# Editing a minibinder against a retrotransposon Copia-like N-terminal domain-containing protein

The starting design is a 71-residue minibinder that lays two helices against its target, a retrotransposon Copia-like N-terminal domain-containing protein.

Target sequence: MAAPNNNSNLKELMEFNTNSHLPIKLSGTNYSAWYKQCSALLIASDLEGFVTGTKKCPPATIVTGETTSPNPDHSLWIRQDKLIYLALLGSYDSEARSVIATSDMSYDAWTSLARAFSN

Starting binder sequence: GSEDDEEDEDLLEQLERFIEKFEEALEYFKEFVEEYKDNGGVSDEEIEYLEELLKNYEKQLAALKEALEKQ

The two are predicted to dock like this:
Amino acid sequence: MAAPNNNSNLKELMEFNTNSHLPIKLSGTNYSAWYKQCSALLIASDLEGFVTGTKKCPPATIVTGETTSPNPDHSLWIRQDKLIYLALLGSYDSEARSVIATSDMSYDAWTSLARAFSN
Amino acid sequence: GSEDDEEDEDLLEQLERFIEKFEEALEYFKEFVEEYKDNGGVSDEEIEYLEELLKNYEKQLAALKEALEKQ
């Protein structure tokens, strides 16, 4: 068992470097390239479900018998979503800014960008 | 999409809201970096990577704030 830094929650968190992982910045004319860049990274990291909505946010609390406590899976989900959301925020050019600004989460940002630019 | 007179005001307000969301998301990343550093077993290389990434995000945020002030 190799878990002295066994905070598995921290090891499950993935961050993205917008300079190296996301060099293509979303504009009004390059959505397809931007989408492929982001999708490839998210699929490789098993994080696509955050932007597609298939990975749902777990309940904020869990009940064990008579005890109610914070659910660590919820906190982990929120933190992972914010890291993805931050990367999306950092991967734009000016035209995408207004679309992203209407969202608070990666799913909303992703779907709003698809609606605004994919056609 | 028309480019009427309201878009300049909307763009400034959108930039302000974007900066607020960027700051909020960046706080989550800062917290992640601090917790990661506190958990032992962290290599110097991993710390340097995370701090460089944080610095890059902070540079983006600073550039956005500078652009807002030039308005």
């Amino acid at each position: 068992m190799a878990a002295p830094n066994n905070n598995s929650n921290l090891k499950e968190l993935m961050e993205f470097n917008t300079n190296s992982h996301l060099p293509i910045k979303l504009s009004g004319t390059n959505y397809s390239a931007w989408y492929k860049q982001c999708s490839a990274l998210l699929i490789a990291s098993d994080l696509e479900g955050f932007v597609t909505g298939t990975k749902k946010c777990p309940p904020a609390t869990i009940v064990t018998g008579e005890t109610t406590s914070p659910n660590p899976d919820h906190s982990l989900w929120i933190r992972q979503d914010k890291l993805i959301y931050l990367a999306l925020l950092g991967s734009y050019d000016s035209e995408a800014r207004s679309v992203i600004a209407t969202s608070d989460m990666s799913y909303d940002a992703w779907t709003s960008l698809a609606r605004a630019f994919s056609n | 999409g028309s480019e009427d007179d309201e878009e300049d005001e909307d763009l400034l307000e959108q930039l302000e809201r974007f900066i607020e969301k960027f700051e909020e998301a960046l706080e989550y990343f800062k917290e992640f970096v601090e917790e990661y550093k506190d958990n032992g077993g962290v290599s110097d290389e991993e710390i340097e990577y995370l701090e460089e990434l944080l610095k890059n995000y902070e540079k983006q945020l600073a550039a956005l704030k500078e652009a807002l002030e030039k308005q």

Binder helix 1 presents Phe18, Phe22, Tyr28, Phe29 and Phe32 to a largely nonpolar surface that includes target Leu13, Ile78, Leu83, Leu86, Leu89 and Ile100. Binder Lys21 and Glu35 form salt bridges with target Asp104 and Arg79, respectively. Helix 2 follows the more polar stretch from target Glu15 to Thr18. All structures and outcomes here are computed, not measured.

Each variant is made from the incumbent, the best design so far, and compared with it.

## 1. L26I/F29W/L50F

Problem: In binder helix 1, Leu26 grazes target Leu86, and Phe29 rests on target Glu15, Leu83 and Leu86. Leu50 in helix 2 also meets target Glu15. Comment on whether L26I/F29W/L50F is predicted to favour or disfavour binding.

Solution: It disfavours predicted binding, and the starting design stays. The variant cannot be placed reliably on the target. Two enlarged side chains may crowd target Glu15, but no edit can be singled out.

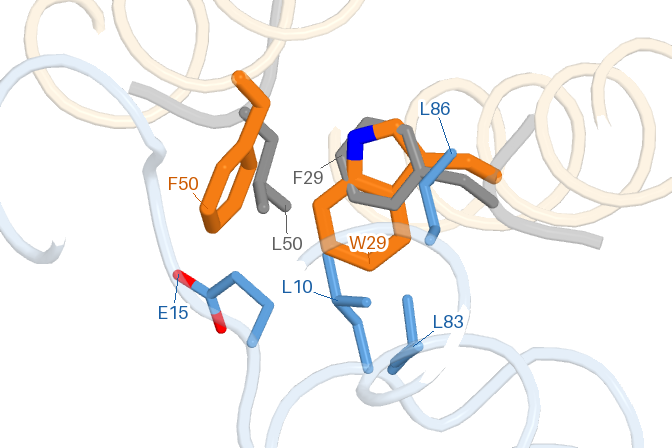
F29W and L50F near target Leu10, Glu15, Leu83 and Leu86, with old side chains gray, new ones orange and target residues blue. In every panel, a dashed line is a polar contact in that particular model; the discussion ignores those that don't recur across predictions.

## 2. F18R/Y49W/Y57L

Problem: Binder Phe18 sits among target Leu89, Tyr92, Arg97 and Ile100, and binder Tyr49 against target Glu15 and Asn17. Binder Tyr57 hydrogen-bonds to the backbone of target Phe16 and touches Thr18 and Leu86. Could you tell me whether F18R/Y49W/Y57L loses or gains predicted affinity?

Solution: It loses predicted affinity and is dropped. No dependable pose emerges. Arginine could be repelled by target Arg97, and leucine lacks the tyrosine's hydrogen-bonding hydroxyl, though the three edits are not separated.

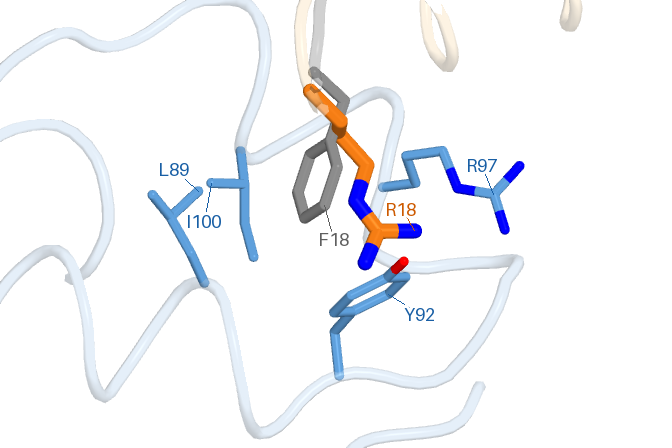
F18R, with the variant laid onto the earlier pose, beside target Leu89, Tyr92, Arg97 and Ile100.

## 3. F32K

Problem: Phe32 in binder helix 1 leans on target Leu13. Would the binder be expected to bind better or worse after F32K?

Solution: Worse, by prediction, so Phe32 stays. The bound arrangement is uncertain. Lysine probably sacrifices the ring's nonpolar contact while bringing positive charge near target Arg79.

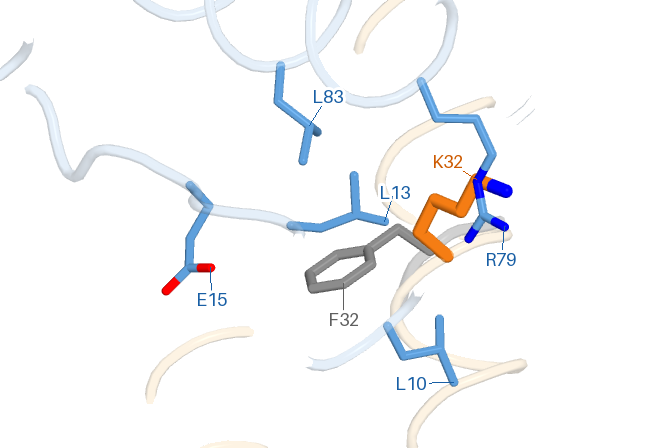
F32K, with the variant laid onto the earlier pose, near target Leu13, Glu15, Arg79 and Leu83.

## 4. L50D/L53Y/N56T

Problem: Along binder helix 2, Leu50 touches target Glu15, Leu53 covers target Glu15, Phe16 and Asn17, and Asn56 brushes target Asn19. Comment on whether L50D/L53Y/N56T favours or disfavours modelled binding.

Solution: It disfavours modelled binding and is set aside. Without a trustworthy pose, the reasons are conjecture: aspartate may repel target Glu15, or tyrosine may be too bulky at position 53.

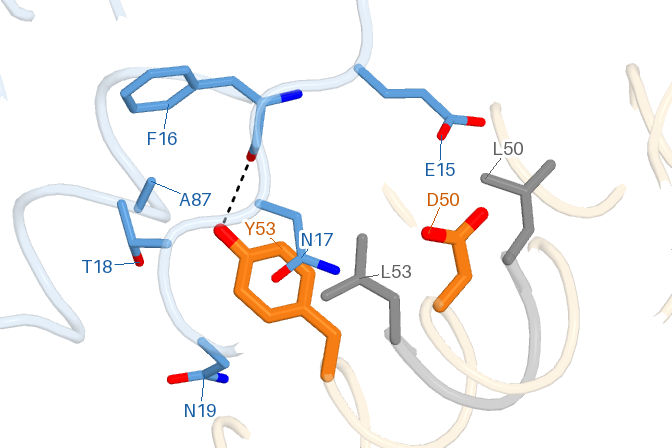
L53Y and L50D beside target Glu15, Phe16, Asn17 and Thr18.

## 5. Y57K

Problem: Binder Tyr57 lies against target Thr18 and Leu86 and hydrogen-bonds to the Phe16 backbone. Please say whether Y57K is predicted to lose or gain affinity.

Solution: It loses predicted affinity, and Tyr57 is kept. The new contacts cannot be assigned with confidence. A flexible, charged chain is probably a poor substitute for a ring that both covers a leucine and holds a hydroxyl in place.

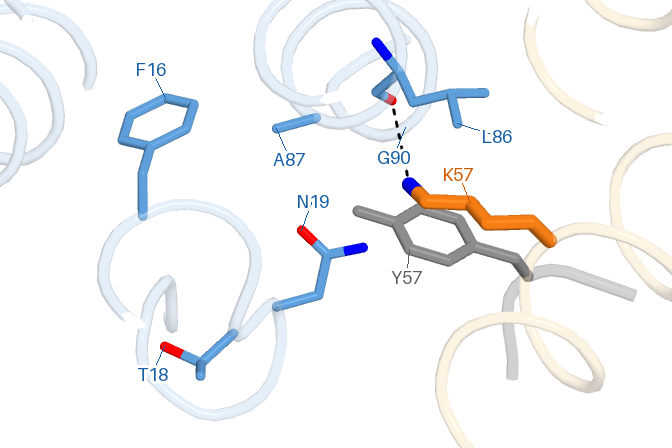
Y57K among target Phe16, Thr18, Leu86 and Ala87.

## 6. N39S

Problem: Asn39, in the loop between the binder's helices, only skims target Asn5, Asn7 and Leu10. Would predicted binding be better or worse after N39S?

Solution: Neither; it is predicted to be similar, so Asn39 stays. Serine touches target Asn7. Exchanging small polar residues at the rim appears to matter little.

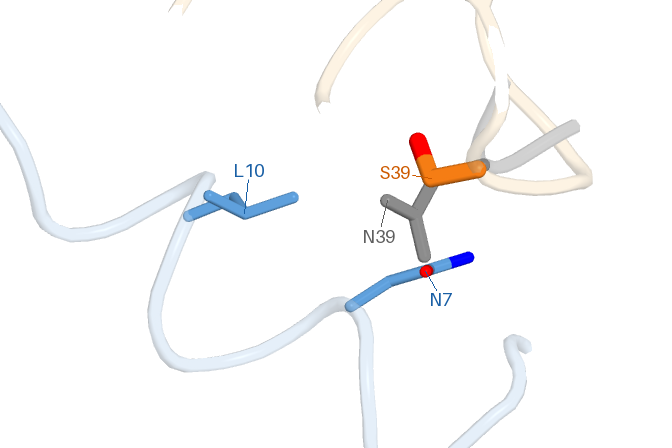
N39S near target Asn7 and Leu10.

## 7. L53T

Problem: Leu53 in binder helix 2 lies over target Glu15, Phe16 and Asn17. Comment on whether L53T favours or disfavours computed binding.

Solution: It favours computed binding, and L53T joins the incumbent. Threonine gives up the contacts with target Glu15 and Phe16, but still touches Asn17 and now hydrogen-bonds to it. A small side chain with a hydroxyl seems to suit this polar loop better than a larger hydrocarbon.

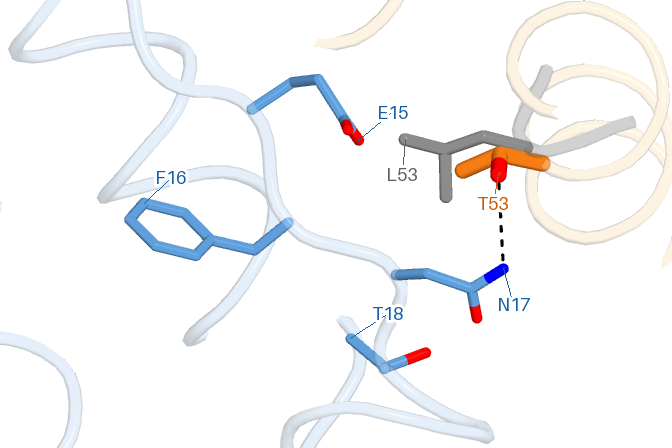
L53T beside target Glu15, Phe16, Asn17 and Thr18.

## 8. F22I

Problem: Phe22 in binder helix 1 presses against target Leu86 and Leu89. Could you tell me whether F22I loses or gains predicted affinity relative to the incumbent?

Solution: It loses a great deal of predicted affinity, and Phe22 remains. No reliable complex is obtained. Isoleucine is also nonpolar, but it is shorter and branches near the backbone, so the ring's reach and shape probably matter.

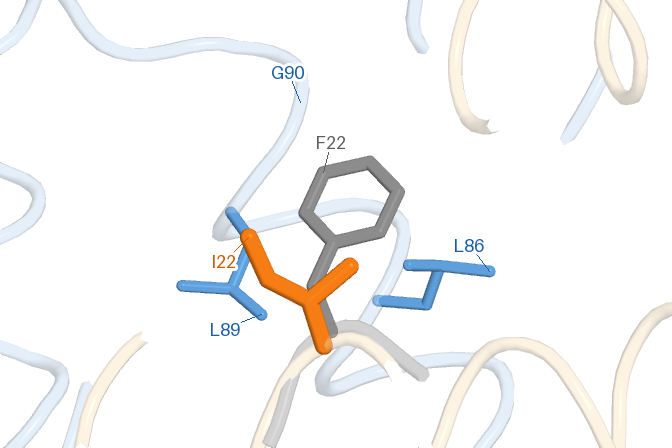
F22I beside target Leu86, Leu89 and Gly90.

## 9. A67E

Problem: Ala67, near the end of binder helix 2, has no consistent contact with the target. Would the binder be expected to bind better or worse after A67E?

Solution: Much better, by prediction, and A67E is carried forward with L53T. Glutamate forms a salt bridge with target Arg97. The longer, acidic side chain apparently reaches a partner unavailable to alanine, with no old contact to sacrifice.

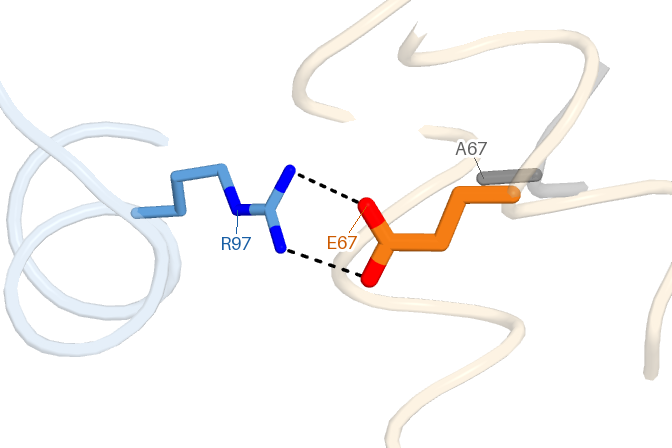
A67E and target Arg97.

## 10. F18Y/K21Q/Y28F

Problem: Binder Phe18 contacts target Leu89, Tyr92, Arg97 and Ile100. Binder Lys21 touches target Ala101, hydrogen-bonds to the Ser103 backbone and pairs with Asp104. Binder Tyr28 lies on target Ile78, Arg79 and Lys82. Comment on whether F18Y/K21Q/Y28F favours or disfavours predicted binding.

Solution: It strongly disfavours predicted binding and is dropped. Binder Tyr18 gains a hydrogen bond to the backbone of target Leu89 but loses Tyr92. Binder Gln21 touches target Tyr85 and Asp104 without the lysine's salt bridge or hydrogen bond, while binder Phe28 keeps the same neighbours. Losing the lysine's polar interactions is a plausible cause, though it is not tested alone.

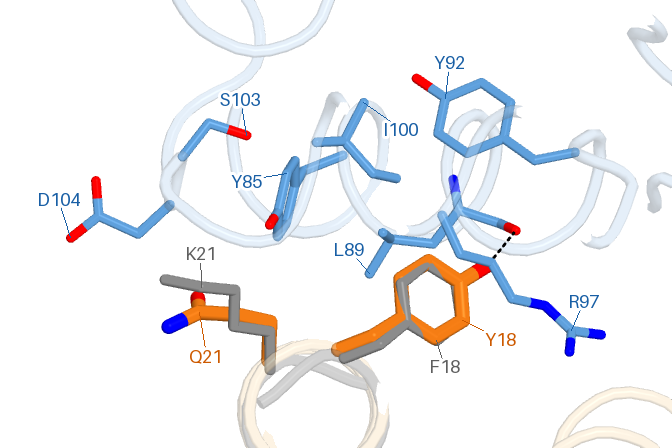
F18Y and K21Q with target Tyr85, Leu89, Tyr92, Ser103 and Asp104.

## 11. F18R/Y49F/E67D

Problem: Binder Phe18 occupies its site by target Leu89, Tyr92, Arg97 and Ile100. In this incumbent, binder Tyr49 hydrogen-bonds to target Glu15, Asn17 and Ser20, and binder Glu67 pairs with target Arg97. Please say whether F18R/Y49F/E67D loses or gains modelled affinity.

Solution: It loses modelled affinity by a wide margin, and the incumbent stands. The pose is too uncertain to interpret. Any edit could contribute: arginine puts charge in a largely nonpolar site, phenylalanine lacks a hydroxyl, and aspartate has less reach than glutamate.

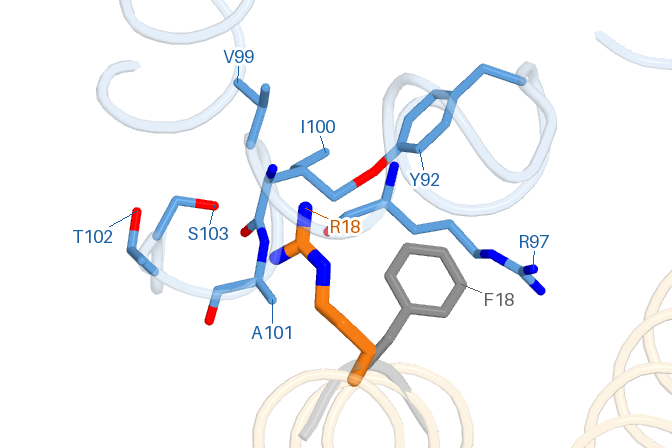
F18R, with the variant laid onto the earlier pose, near target Tyr92, Arg97, Ile100 and Ala101.

## 12. F32Y/Y36H/E46R

Problem: Binder Phe32 now touches target Leu13, Glu15 and Leu83. Tyr36, a turn further along helix 1, grazes target Leu10, and Glu46 in helix 2 has no lasting contact. Would predicted binding be better or worse after F32Y/Y36H/E46R?

Solution: Better, by prediction, and all three edits enter the incumbent. Binder Tyr32 keeps the ring's contacts and adds hydrogen bonds to target Glu15 and the Leu13 backbone. Binder His36 settles on target Leu10, and binder Arg46 forms a salt bridge with target Glu15. Elsewhere, binder Lys21 loses touch with target Ala101. Better polar pairing around Glu15 may explain the gain, which belongs to the edits as a set.

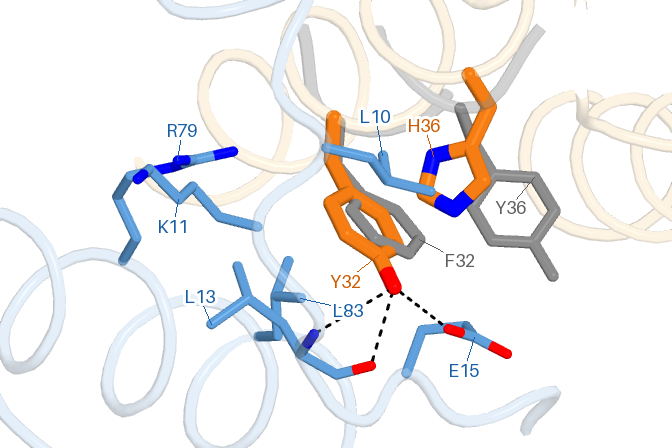
F32Y and Y36H with target Leu10, Leu13, Glu15 and Leu83.

## 13. D4T

Problem: Asp4, in the binder's N-terminal loop, makes no regular contact with the target. Comment on whether D4T favours or disfavours computed binding.

Solution: It does neither in the computation, so Asp4 stays. Threonine also finds no partner, probably because the position is too far from the interface.

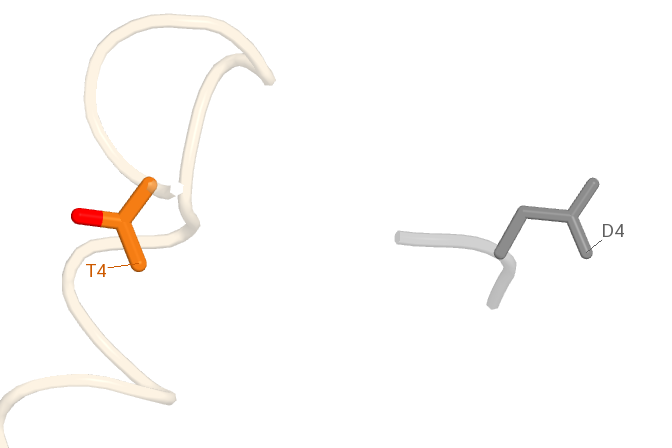
D4T, with the old binder laid onto the new pose and no target residue close enough to draw.

## 14. Q60E

Problem: Gln60 in binder helix 2 touches target Gly90 and hydrogen-bonds to its backbone. Could you tell me whether Q60E loses or gains predicted affinity?

Solution: Neither gain nor loss is predicted, and Gln60 is retained. Glutamate hydrogen-bonds to target Thr18 instead, so one polar contact seems to compensate for the other.

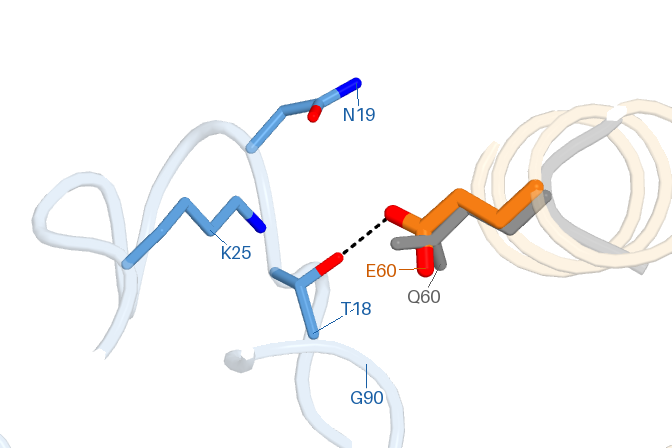
Q60E among target Thr18, Asn19, Lys25 and Gly90.

## 15. Q14R/E24H/Y32I

Problem: In binder helix 1, Gln14 touches target Ser98 and Glu24 brushes target Lys82. Binder Tyr32 contacts target Leu13, Glu15 and Leu83, hydrogen-bonding to the first two. Would the binder be expected to bind better or worse after Q14R/E24H/Y32I?

Solution: Worse, by prediction, and none of the edits is kept. Binder Arg14 still meets target Ser98, while binder His24 has no stable partner. Binder Ile32 touches target Leu13, Arg79 and Leu83 but makes no hydrogen bonds. Among other shifts, binder Tyr57 loses its bond to target Phe16, and binder Tyr49 gains one to target Asn17. Removing Tyr32 may drive the loss, but the other edits cannot be excluded.

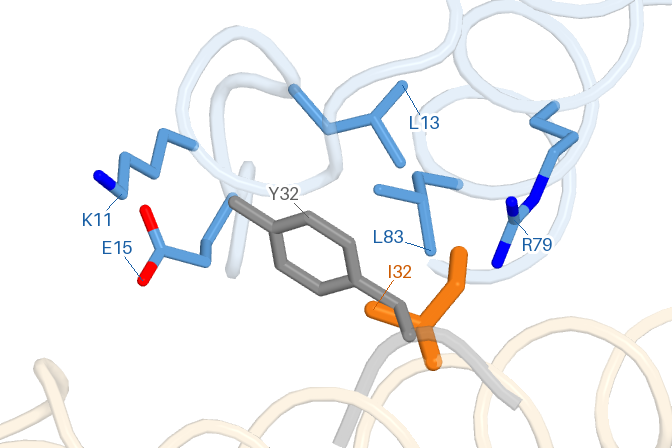
Y32I beside target Leu13, Glu15, Arg79 and Leu83.

## 16. Y32R

Problem: Binder Tyr32 rests on target Leu13, Glu15 and Leu83, with hydrogen bonds to Glu15 and the Leu13 backbone. Comment on whether Y32R favours or disfavours predicted binding.

Solution: It strongly disfavours predicted binding, so Tyr32 stays. Arginine forms a salt bridge with target Glu15 and hydrogen-bonds to the Leu10 and Leu13 backbones, but it leaves Leu83 and sits close to target Arg79. Binder Tyr57 also loses its bond to target Phe16, and binder His36 shifts from target Leu10 to Glu15. Charge repulsion and lost ring contacts probably outweigh the new bonds, in keeping with F32K.

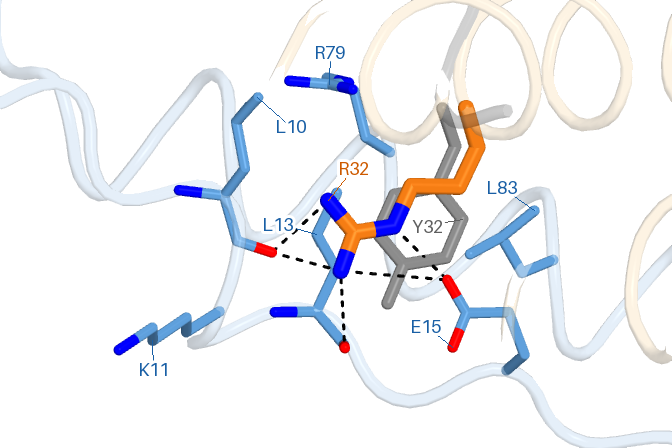
Y32R among target Leu10, Leu13, Glu15, Arg79 and Leu83.

## What the target wants from a binder

The best design carries F32Y/Y36H/E46R/L53T/A67E. It is predicted to bind far better than the starting design, and its interface is modelled with confidence.

Final binder sequence: GSEDDEEDEDLLEQLERFIEKFEEALEYFKEYVEEHKDNGGVSDERIEYLEETLKNYEKQLAALKEELEKQ

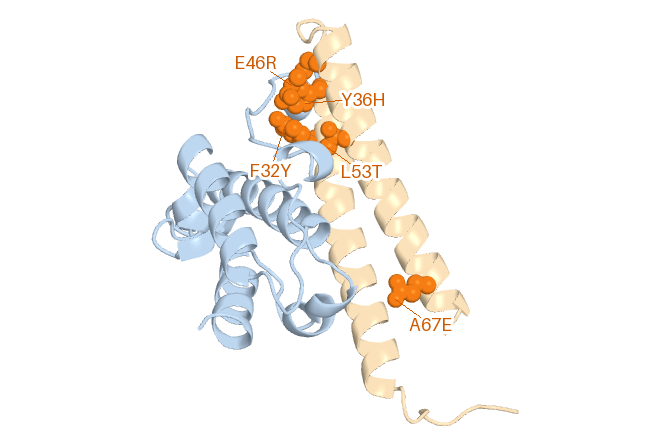
The whole final complex, with the target pale blue, the binder pale orange and the side chains that differ from the start as orange spheres.

The predictions favour an aromatic core, with binder Phe18, Phe22, Phe29 and Tyr57 covering the surface around target Leu83, Leu86, Leu89 and Ile100. Single edits support Phe22 and Tyr57, while the case for Phe18 and Phe29 rests on combined edits. Binder position 32 does best with an uncharged ring, and tyrosine there can also form hydrogen bonds.

Around that core, they favour matched polar partners: glutamate at binder position 67 for target Arg97, and threonine at 53 for target Asn17. Lysine at 21 for target Asp104 and arginine at 46 for target Glu15 also look useful, though neither is isolated. Binder positions 4, 39 and 60 tolerate the polar exchanges tried.

The predictions argue against replacing the core rings with aliphatic or positively charged side chains, especially near target Arg79 or Arg97, even when the replacement makes new polar contacts.